# Reviewing a minibinder against a Campylobacter sugar transferase

A tyrosine on a surface loop marks this site, offering a binder both an aromatic ring to pack against and a hydroxyl for hydrogen bonding. The target is a Campylobacter sugar transferase, possibly a single domain of it, and the binder is a helical protein of 93 residues.

Target sequence: MSIIIANRTDGTGSRLISLMNAMYLAKILNKQVKFTWKNYIPFTKDSDTNNFRKVENDNVSILGLCVESHTEIFSKNFIDKYFLESINGSIFGIDGKVYTNFDLFLKELKVNKYDYISVPLSDLSTRVFKDIDDLEYRKYMQNIWKDIEFSESVKKNS

Starting binder: SRARERRLIRRMERLLEEFLRFVSERRGYSEADFRRARDAFHREVVANPEVSVSLAAHEAKQYARLFSYRPDAEEAEAQARLYEELDRLDEQA

Here is the predicted structure of the unmutated complex.
């Protein structure tokens, strides 16, 4: 039984978009959703500079260094429910794929039994699955952020 | 088999390293930054016995995307070629 996973390692906003796509896809497939929050490429250990990388290195350093931890962003309850420390198993990446209809995607999944299905940043309705209703997808995405339980520090500014 | 899967993963490592070097030379990244990225992929993916071929391909794409953030046309083309080769190796598993 496959788990839908948001495991992008881009900036915080991009990771949240992938989480929302994962929640959408998990709902229509009636599957579990999980997310990872991996910091790729630890650049701070051998740097001769005190804090920030040069502009030339922003692509690697900032994405790996500037992302808040998941414990700073999400509530403990949300983390306990959806966070996955690491991925151990086979994974099917949806990113870059296009299906004329959703059934072709389902048939591909039946042929191979993946442990994880990874979602893209792209809109699922217009960039991936041509027959998913765009208005319904957008309505869901507009409301899904309410299902994400953020930390007290993110919610406040009281 | 595991031996075949490890060979496929090592081929992915070589493909990624070539891409990382290409980007490093174009952007003037330090040798230390290049080595950190190369060595992180080896440690976290190649040397990790729990990583499947499909996960290795997926992780290689993530490393490439981070290393070449906001790519120009030449980097975008190189990235697309890398993705195609990674997918081809993944399909062999």
């Amino acid at each position: 039984m496959s788990i839908i996973i948001a495991n992008r390692t881009d900036g915080t906003g991009s990771r949240l978009i992938s989480l929302m796509n994962a929640m959408y896809l998990a709902k229509i497939l009636n599957k579990q959703v999980k997310f990872t929050w991996k910091n790729y490429i630890p650049f701070t250990k051998d740097s001769d500079t005190n804090n920030f990388r040069k502009v030339e290195n922003d692509n690697v350093s900032i994405l790996g260094l500037c992302v808040e931890s998941h414990t700073e962003i999400f509530s403990k309850n949300f983390i306990d429910k959806y966070f996955l420390e690491s991925i151990n198993g086979s994974i099917f990446g949806i990113d870059g794929k296009v299906y004329t209809n959703f059934d072709l995607f389902l048939k591909e999944l039946k042929v191979n039994k993946y442990d994880y299905i990874s979602v893209p940043l792209s809109d699922l309705s217009t960039r991936v699955f041509k027959d998913i209703d765009d208005l319904e997808y957008r309505k869901y995405m507009q409301n899904i952020w309410k299902d994400i339980e953020f930390s007290e520090s993110v919610k406040k500014n009281s | 088999s595991r031996a075949r899967e490890r060979r496929l993963i090592r081929r992915m490592e070589r493909l990624l390293e070539e891409f990382l070097r290409f980007v490093s030379e174009r952007r003037g990244y330090s040798e230390a930054d290049f080595r950190r990225a190369r060595d992180a992929f080896h440690r976290e993916v190649v040397a990790n016995p729990e990583v499947s071929v499909s996960l290795a391909a997926h992780e290689a794409k993530q490393y490439a995307r981070l290393f070449s953030y906001r790519p120009d046309a030449e980097e975008a083309e190189a990235q697309a070629r890398l993705y195609e080769e990674l997918d081809r190796l993944d399909e062999q598993a």

All structures here are computer models, and effects on binding are predicted from those models rather than measured.

The binder's third helix supplies most of the starting interface. Its Glu59, Gln62 and Tyr63 gather around that tyrosine, the target's Tyr40. Binder Ser54, Leu55 and His58 pack against target Ile91, while Arg65 and Leu66 meet target Arg8 and Leu63, respectively. Each candidate mutates the parent sequence, meaning the best binder so far.

## 1. Arg65→Tyr and Tyr69→Phe

Together these mutations are predicted to weaken binding greatly. Binder Arg65 packs against target Arg8 despite their shared positive charge, while Tyr69 has no lasting contact. Removing the repulsion looks attractive, but the candidate has no reliable bound pose, and neither mutation can be blamed individually. The starting sequence remains the parent.

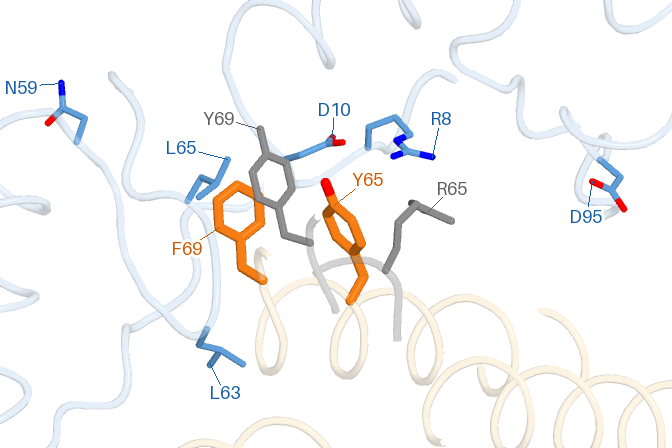
Arg65→Tyr and Tyr69→Phe near target Arg8, Asp10 and Leu63, with old side chains gray, new ones orange and target residues blue. Throughout, dashed lines are the polar contacts of just the one model drawn; some don't hold up in repeat predictions, and the text doesn't count them.

## 2. Leu55→Phe and Phe67→Leu

Predicted binding falls sharply, and the pair is dropped. Binder Leu55 rests against target Ile87 and Ile91, whereas Phe67 makes no consistent contact. A rigid ring may fit those isoleucines less well than leucine does, but with two mutations and no dependable pose, that is conjecture.

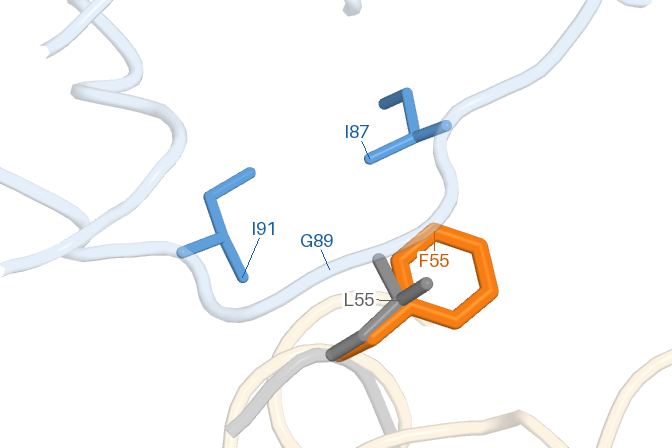
Leu55→Phe laid onto the parent's pose, beside target Ile87, Gly89 and Ile91.

## 3. Glu59→Gln

This mutation is predicted to weaken binding severely and is not kept. Binder Glu59 hydrogen-bonds to target Tyr40, and with glutamine the complex cannot be modelled confidently. An amide can also form hydrogen bonds, so the negative charge itself may matter.

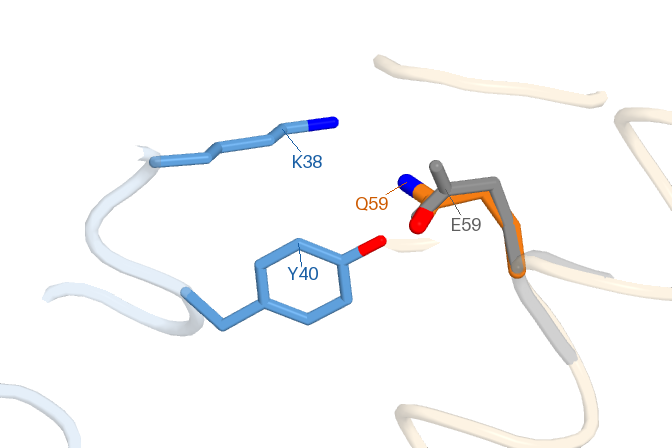
Glu59→Gln superimposed on the parent's pose, near target Lys38 and Tyr40.

## 4. Gln62→Glu

Predicted binding is essentially unchanged. Binder Gln62 hydrogen-bonds to the backbone of target Asn7 and to Tyr40, and also packs against that tyrosine. Glutamate trades these contacts for a salt bridge with target Arg8, the pose shifts, and binder Arg65 stops packing on Arg8. Gains and losses appear to cancel, so the parent stays.

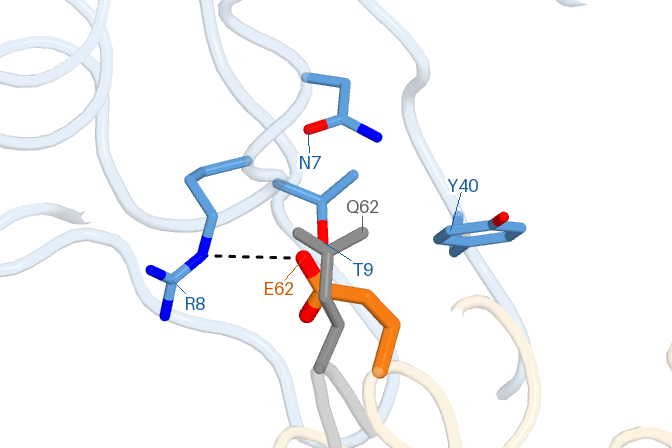
Gln62→Glu among target Asn7, Arg8, Thr9 and Tyr40.

## 5. Phe67→Trp and Ser68→Thr

The pair is predicted to leave binding about where it was. Neither original residue holds a steady contact, nor does Thr68, but the larger Trp67 reaches target Ile41 and Phe43. Binder Asp33 also gains packing and a backbone hydrogen bond with target Thr44. These additions bring no evident benefit, and the mutations are left behind.

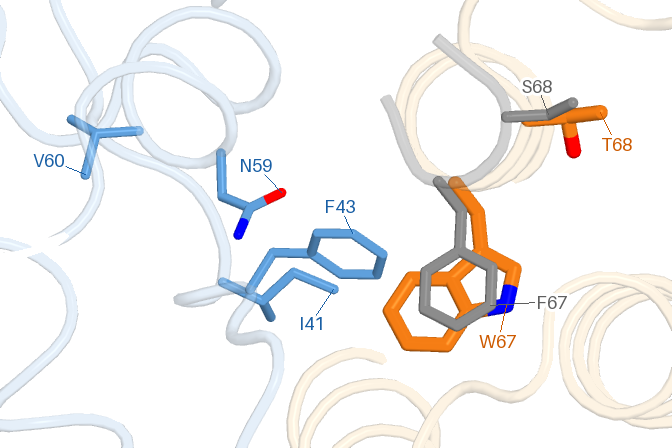
Phe67→Trp and Ser68→Thr near target Ile41, Phe43, Asn59 and Val60.

## 6. Leu66→Asp

This mutation is predicted to strengthen binding. Like leucine, aspartate packs against target Leu63, and it adds a hydrogen bond to target Thr9. The pose shifts, and binder Glu59 loses its hydrogen bond to target Tyr40. The new bond plausibly outweighs both that loss and the nearby negative charge of target Asp10. The candidate becomes the parent sequence.

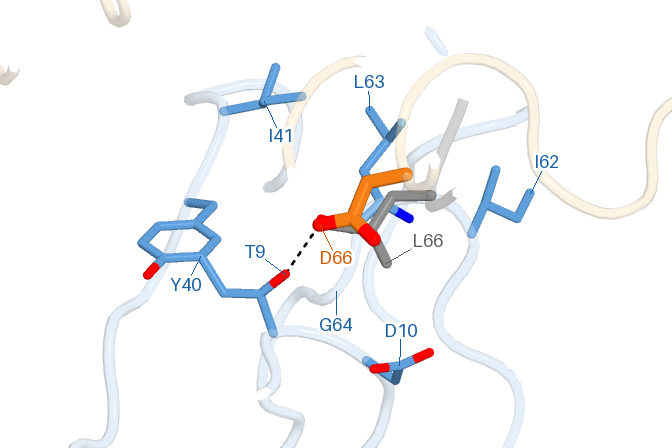
Leu66→Asp beside target Thr9, Asp10 and Leu63.

## 7. Met12→Ile and Asp90→Ala

Binding is predicted to strengthen, and both mutations are carried forward. They sit in the binder's first and fourth helices, with no steady target contact before or after. The pose moves, perhaps through a change in the helices themselves, but the contacts do not explain the gain.

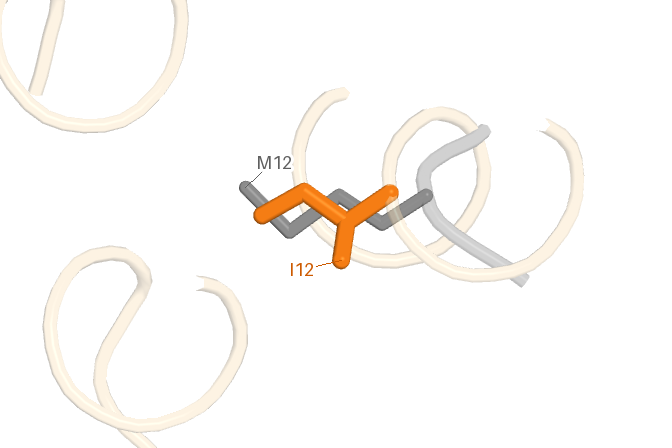
Met12→Ile, with no target residue close enough to be drawn.

## 8. Ala37→Val

Valine here is predicted to weaken binding, so alanine stays. The larger side chain, on the binder's second helix, packs against target Phe43 where alanine has no regular contact. That alone does not explain the loss, although valine's branched shape is generally less suited to a helix.

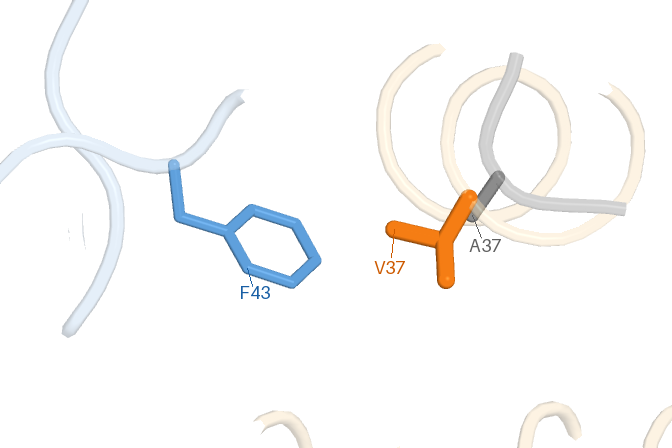
Ala37→Val next to target Phe43.

## 9. Glu50→Ile and Glu91→Asn

The prediction is for much weaker binding, and the parent is retained. Binder Glu50, in a loop, only grazes target Asn88, and Glu91 has no stable contact. The candidate finds no convincing pose. Both mutations remove a negative charge, but such sparse contacts reveal no cause.

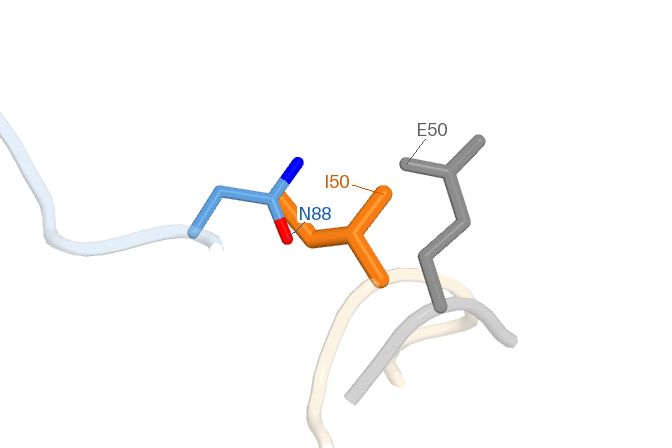
Glu50→Ile placed on the parent's pose, beside target Asn88.

## 10. Glu44→Ser and Tyr63→Phe

These mutations are predicted to strengthen binding, and the candidate becomes the new parent. Binder Ser44 packs against target Tyr40, which Glu44 does not steadily touch, while Phe63 preserves the packing that Tyr63 makes with the same residue. A smaller neighbor and a less polar ring may let the target's tyrosine sit more snugly, though the credit cannot be divided.

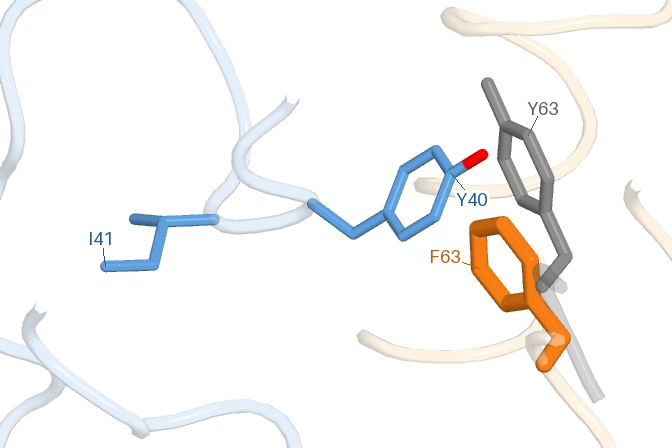
Tyr63→Phe beside target Tyr40 and Ile41.

## 11. Asp33→Phe and Arg36→Met

A large loss of binding is predicted, and neither mutation is kept. On the second helix, binder Arg36 packs against target Pro42, while Asp33 has no persistent partner. Replacing both charges with hydrophobic side chains leaves no trustworthy pose. Disturbed packing at the proline is one possible reason.

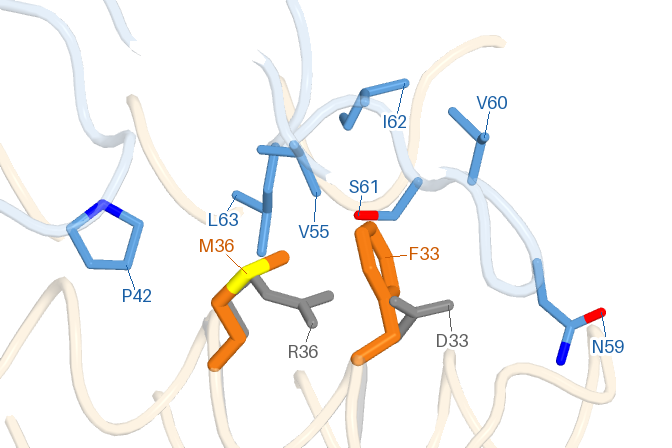
Asp33→Phe and Arg36→Met overlaid on the parent's pose, near target Pro42, Val60 and Ile62.

## 12. Glu59→Phe and Gln62→Val

This combination is predicted to weaken binding drastically and is set aside. In the parent, Glu59 just brushes target Asn7 and Tyr40, and Gln62 hydrogen-bonds to the Asn7 backbone. Neither new side chain can form such a bond, which may be why no reliable pose emerges.

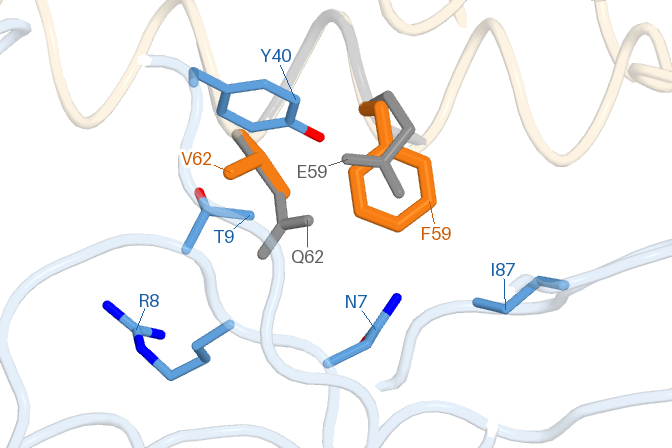
Glu59→Phe and Gln62→Val laid onto the parent's pose, near target Asn7, Arg8 and Tyr40.

## 13. Phe63→Leu and Tyr83→Leu

Predicted binding drops steeply, so the parent stands. Leucine at binder position 63 loses the packing against target Tyr40, and binder Ser44 loses its contact there too as the pose shifts. Binder Ala40 now meets Tyr40 and binder Asn48 hydrogen-bonds to target Asn88, evidently without compensating. The ring at 63 probably matters, but position 83, which has no steady target contact either way, could contribute through the fold.

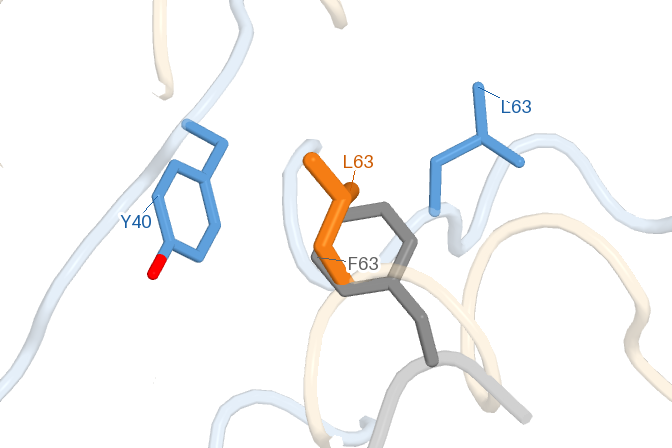
Phe63→Leu near target Tyr40 and Leu63.

## 14. Phe63→Tyr and Asp66→Leu

Restoring these two starting residues is predicted to weaken binding greatly, and the parent is unchanged. Phe63 packs on target Tyr40, and Asp66 hydrogen-bonds to target Thr9, a bond leucine cannot make. The candidate lacks a credible pose even though the starting binder has one with the same pair, suggesting that their effect depends on the other mutations.

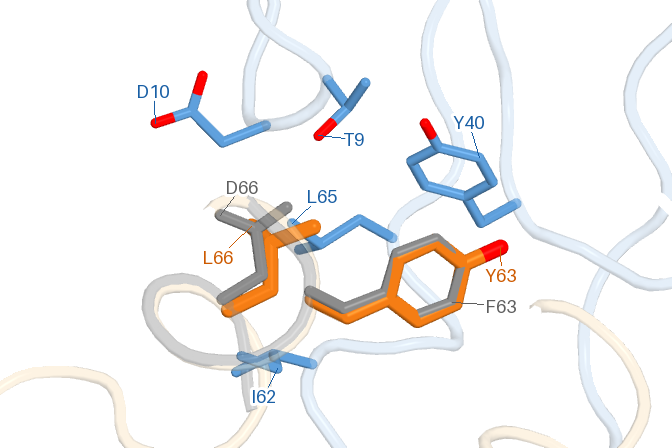
Phe63→Tyr and Asp66→Leu superimposed on the parent's pose, near target Thr9, Asp10 and Tyr40.

## 15. Glu59→Leu

Leucine is predicted to make binding far weaker and is not adopted. The glutamate's light contact with target Asn7 and Tyr40 cannot explain why the pose becomes uncertain. As with glutamine earlier, a lost negative charge is a possible cause.

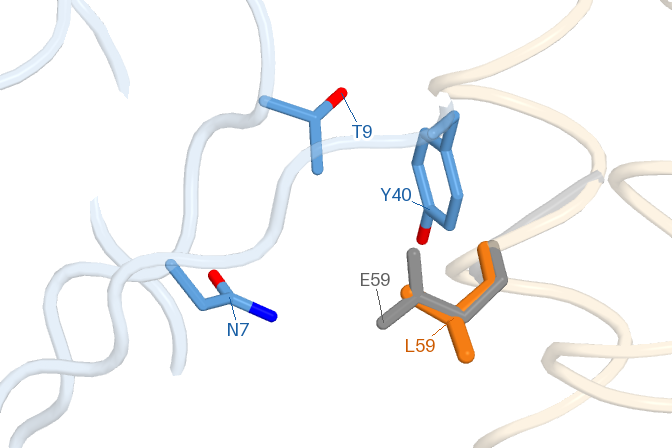
Glu59→Leu placed on the parent's pose, near target Asn7, Thr9 and Tyr40.

## 16. Arg65→Asn

Little change in binding is predicted. Asparagine removes the like-charge pairing with target Arg8 but also gives up the packing, only skimming Arg8 and Asp10 in a shifted pose. The effects may offset each other, and arginine stays in the parent.

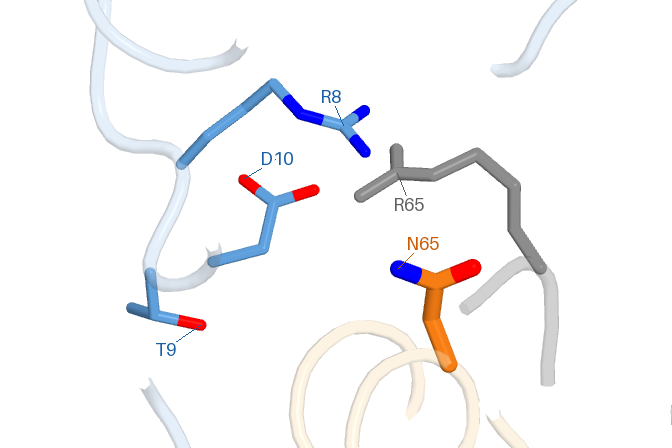
Arg65→Asn beside target Arg8, Thr9 and Asp10.

## 17. Glu59→Ile and Asp66→Gln

The pair is predicted to weaken binding severely and is discarded. Glutamine would relieve Asp66's repulsion with target Asp10 but might disturb its hydrogen bond to Thr9. With no dependable pose, that cannot be checked. Given the other results at binder position 59, losing that glutamate could be enough.

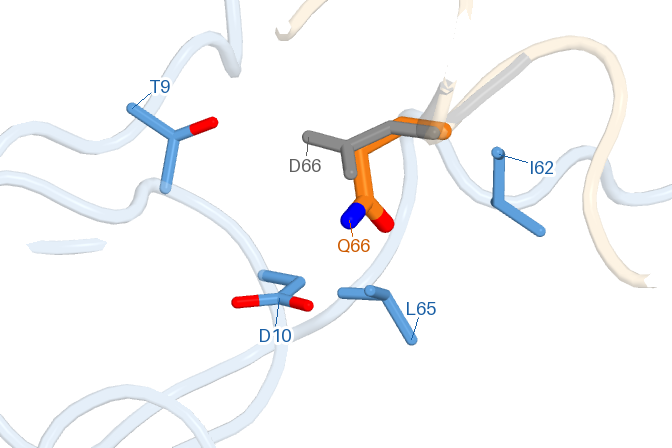
Asp66→Gln overlaid on the parent's pose, near target Thr9, Asp10 and Ile62.

## The best design and what the target favors

Candidate 10 is the best overall, carrying Met12→Ile, Glu44→Ser, Tyr63→Phe, Leu66→Asp and Asp90→Ala. It is predicted to bind far more strongly than the starting sequence, and its interface is modelled with confidence.

Final binder: SRARERRLIRRIERLLEEFLRFVSERRGYSEADFRRARDAFHRSVVANPEVSVSLAAHEAKQFARDFSYRPDAEEAEAQARLYEELDRLAEQA

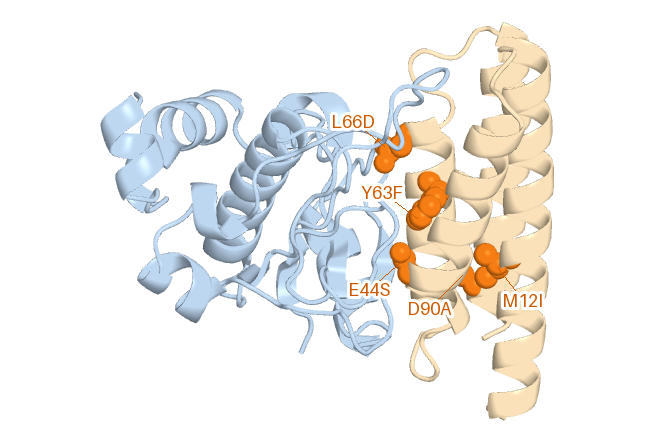
The final complex, with the target pale blue, the binder pale orange and side chains that differ from the start shown as orange spheres.

Against target Tyr40, the predictions favor phenylalanine at binder position 63 together with a small serine at 44. Beside the target's Asn7 to Asp10 loop they favor polar side chains: Asp66 hydrogen-bonds to Thr9, and Gln62 to the Asn7 backbone. Glutamate at 62 and asparagine at 65 are each tolerated in the sequences tested, without gain.

Binder Leu55 supplies aliphatic packing against target Ile87 and Ile91. Binder Ser52 and Ser54 hydrogen-bond to the backbone of target Gly89 and Ile91, and His58 to target Asn7, although these three are never varied. Binder Arg36 and Phe67 complete the interface at target Pro42 and Leu63.

The predictions argue most consistently against replacing binder Glu59, however slight its contacts look. They also discourage valine at 37 and, on the evidence of paired mutations only, losing the ring at 63 or placing hydrophobic residues at 33, 36, 50 or 62. Neither extra contact near target Phe43 nor removing the like charge beside target Arg8 improves predicted binding in these candidates.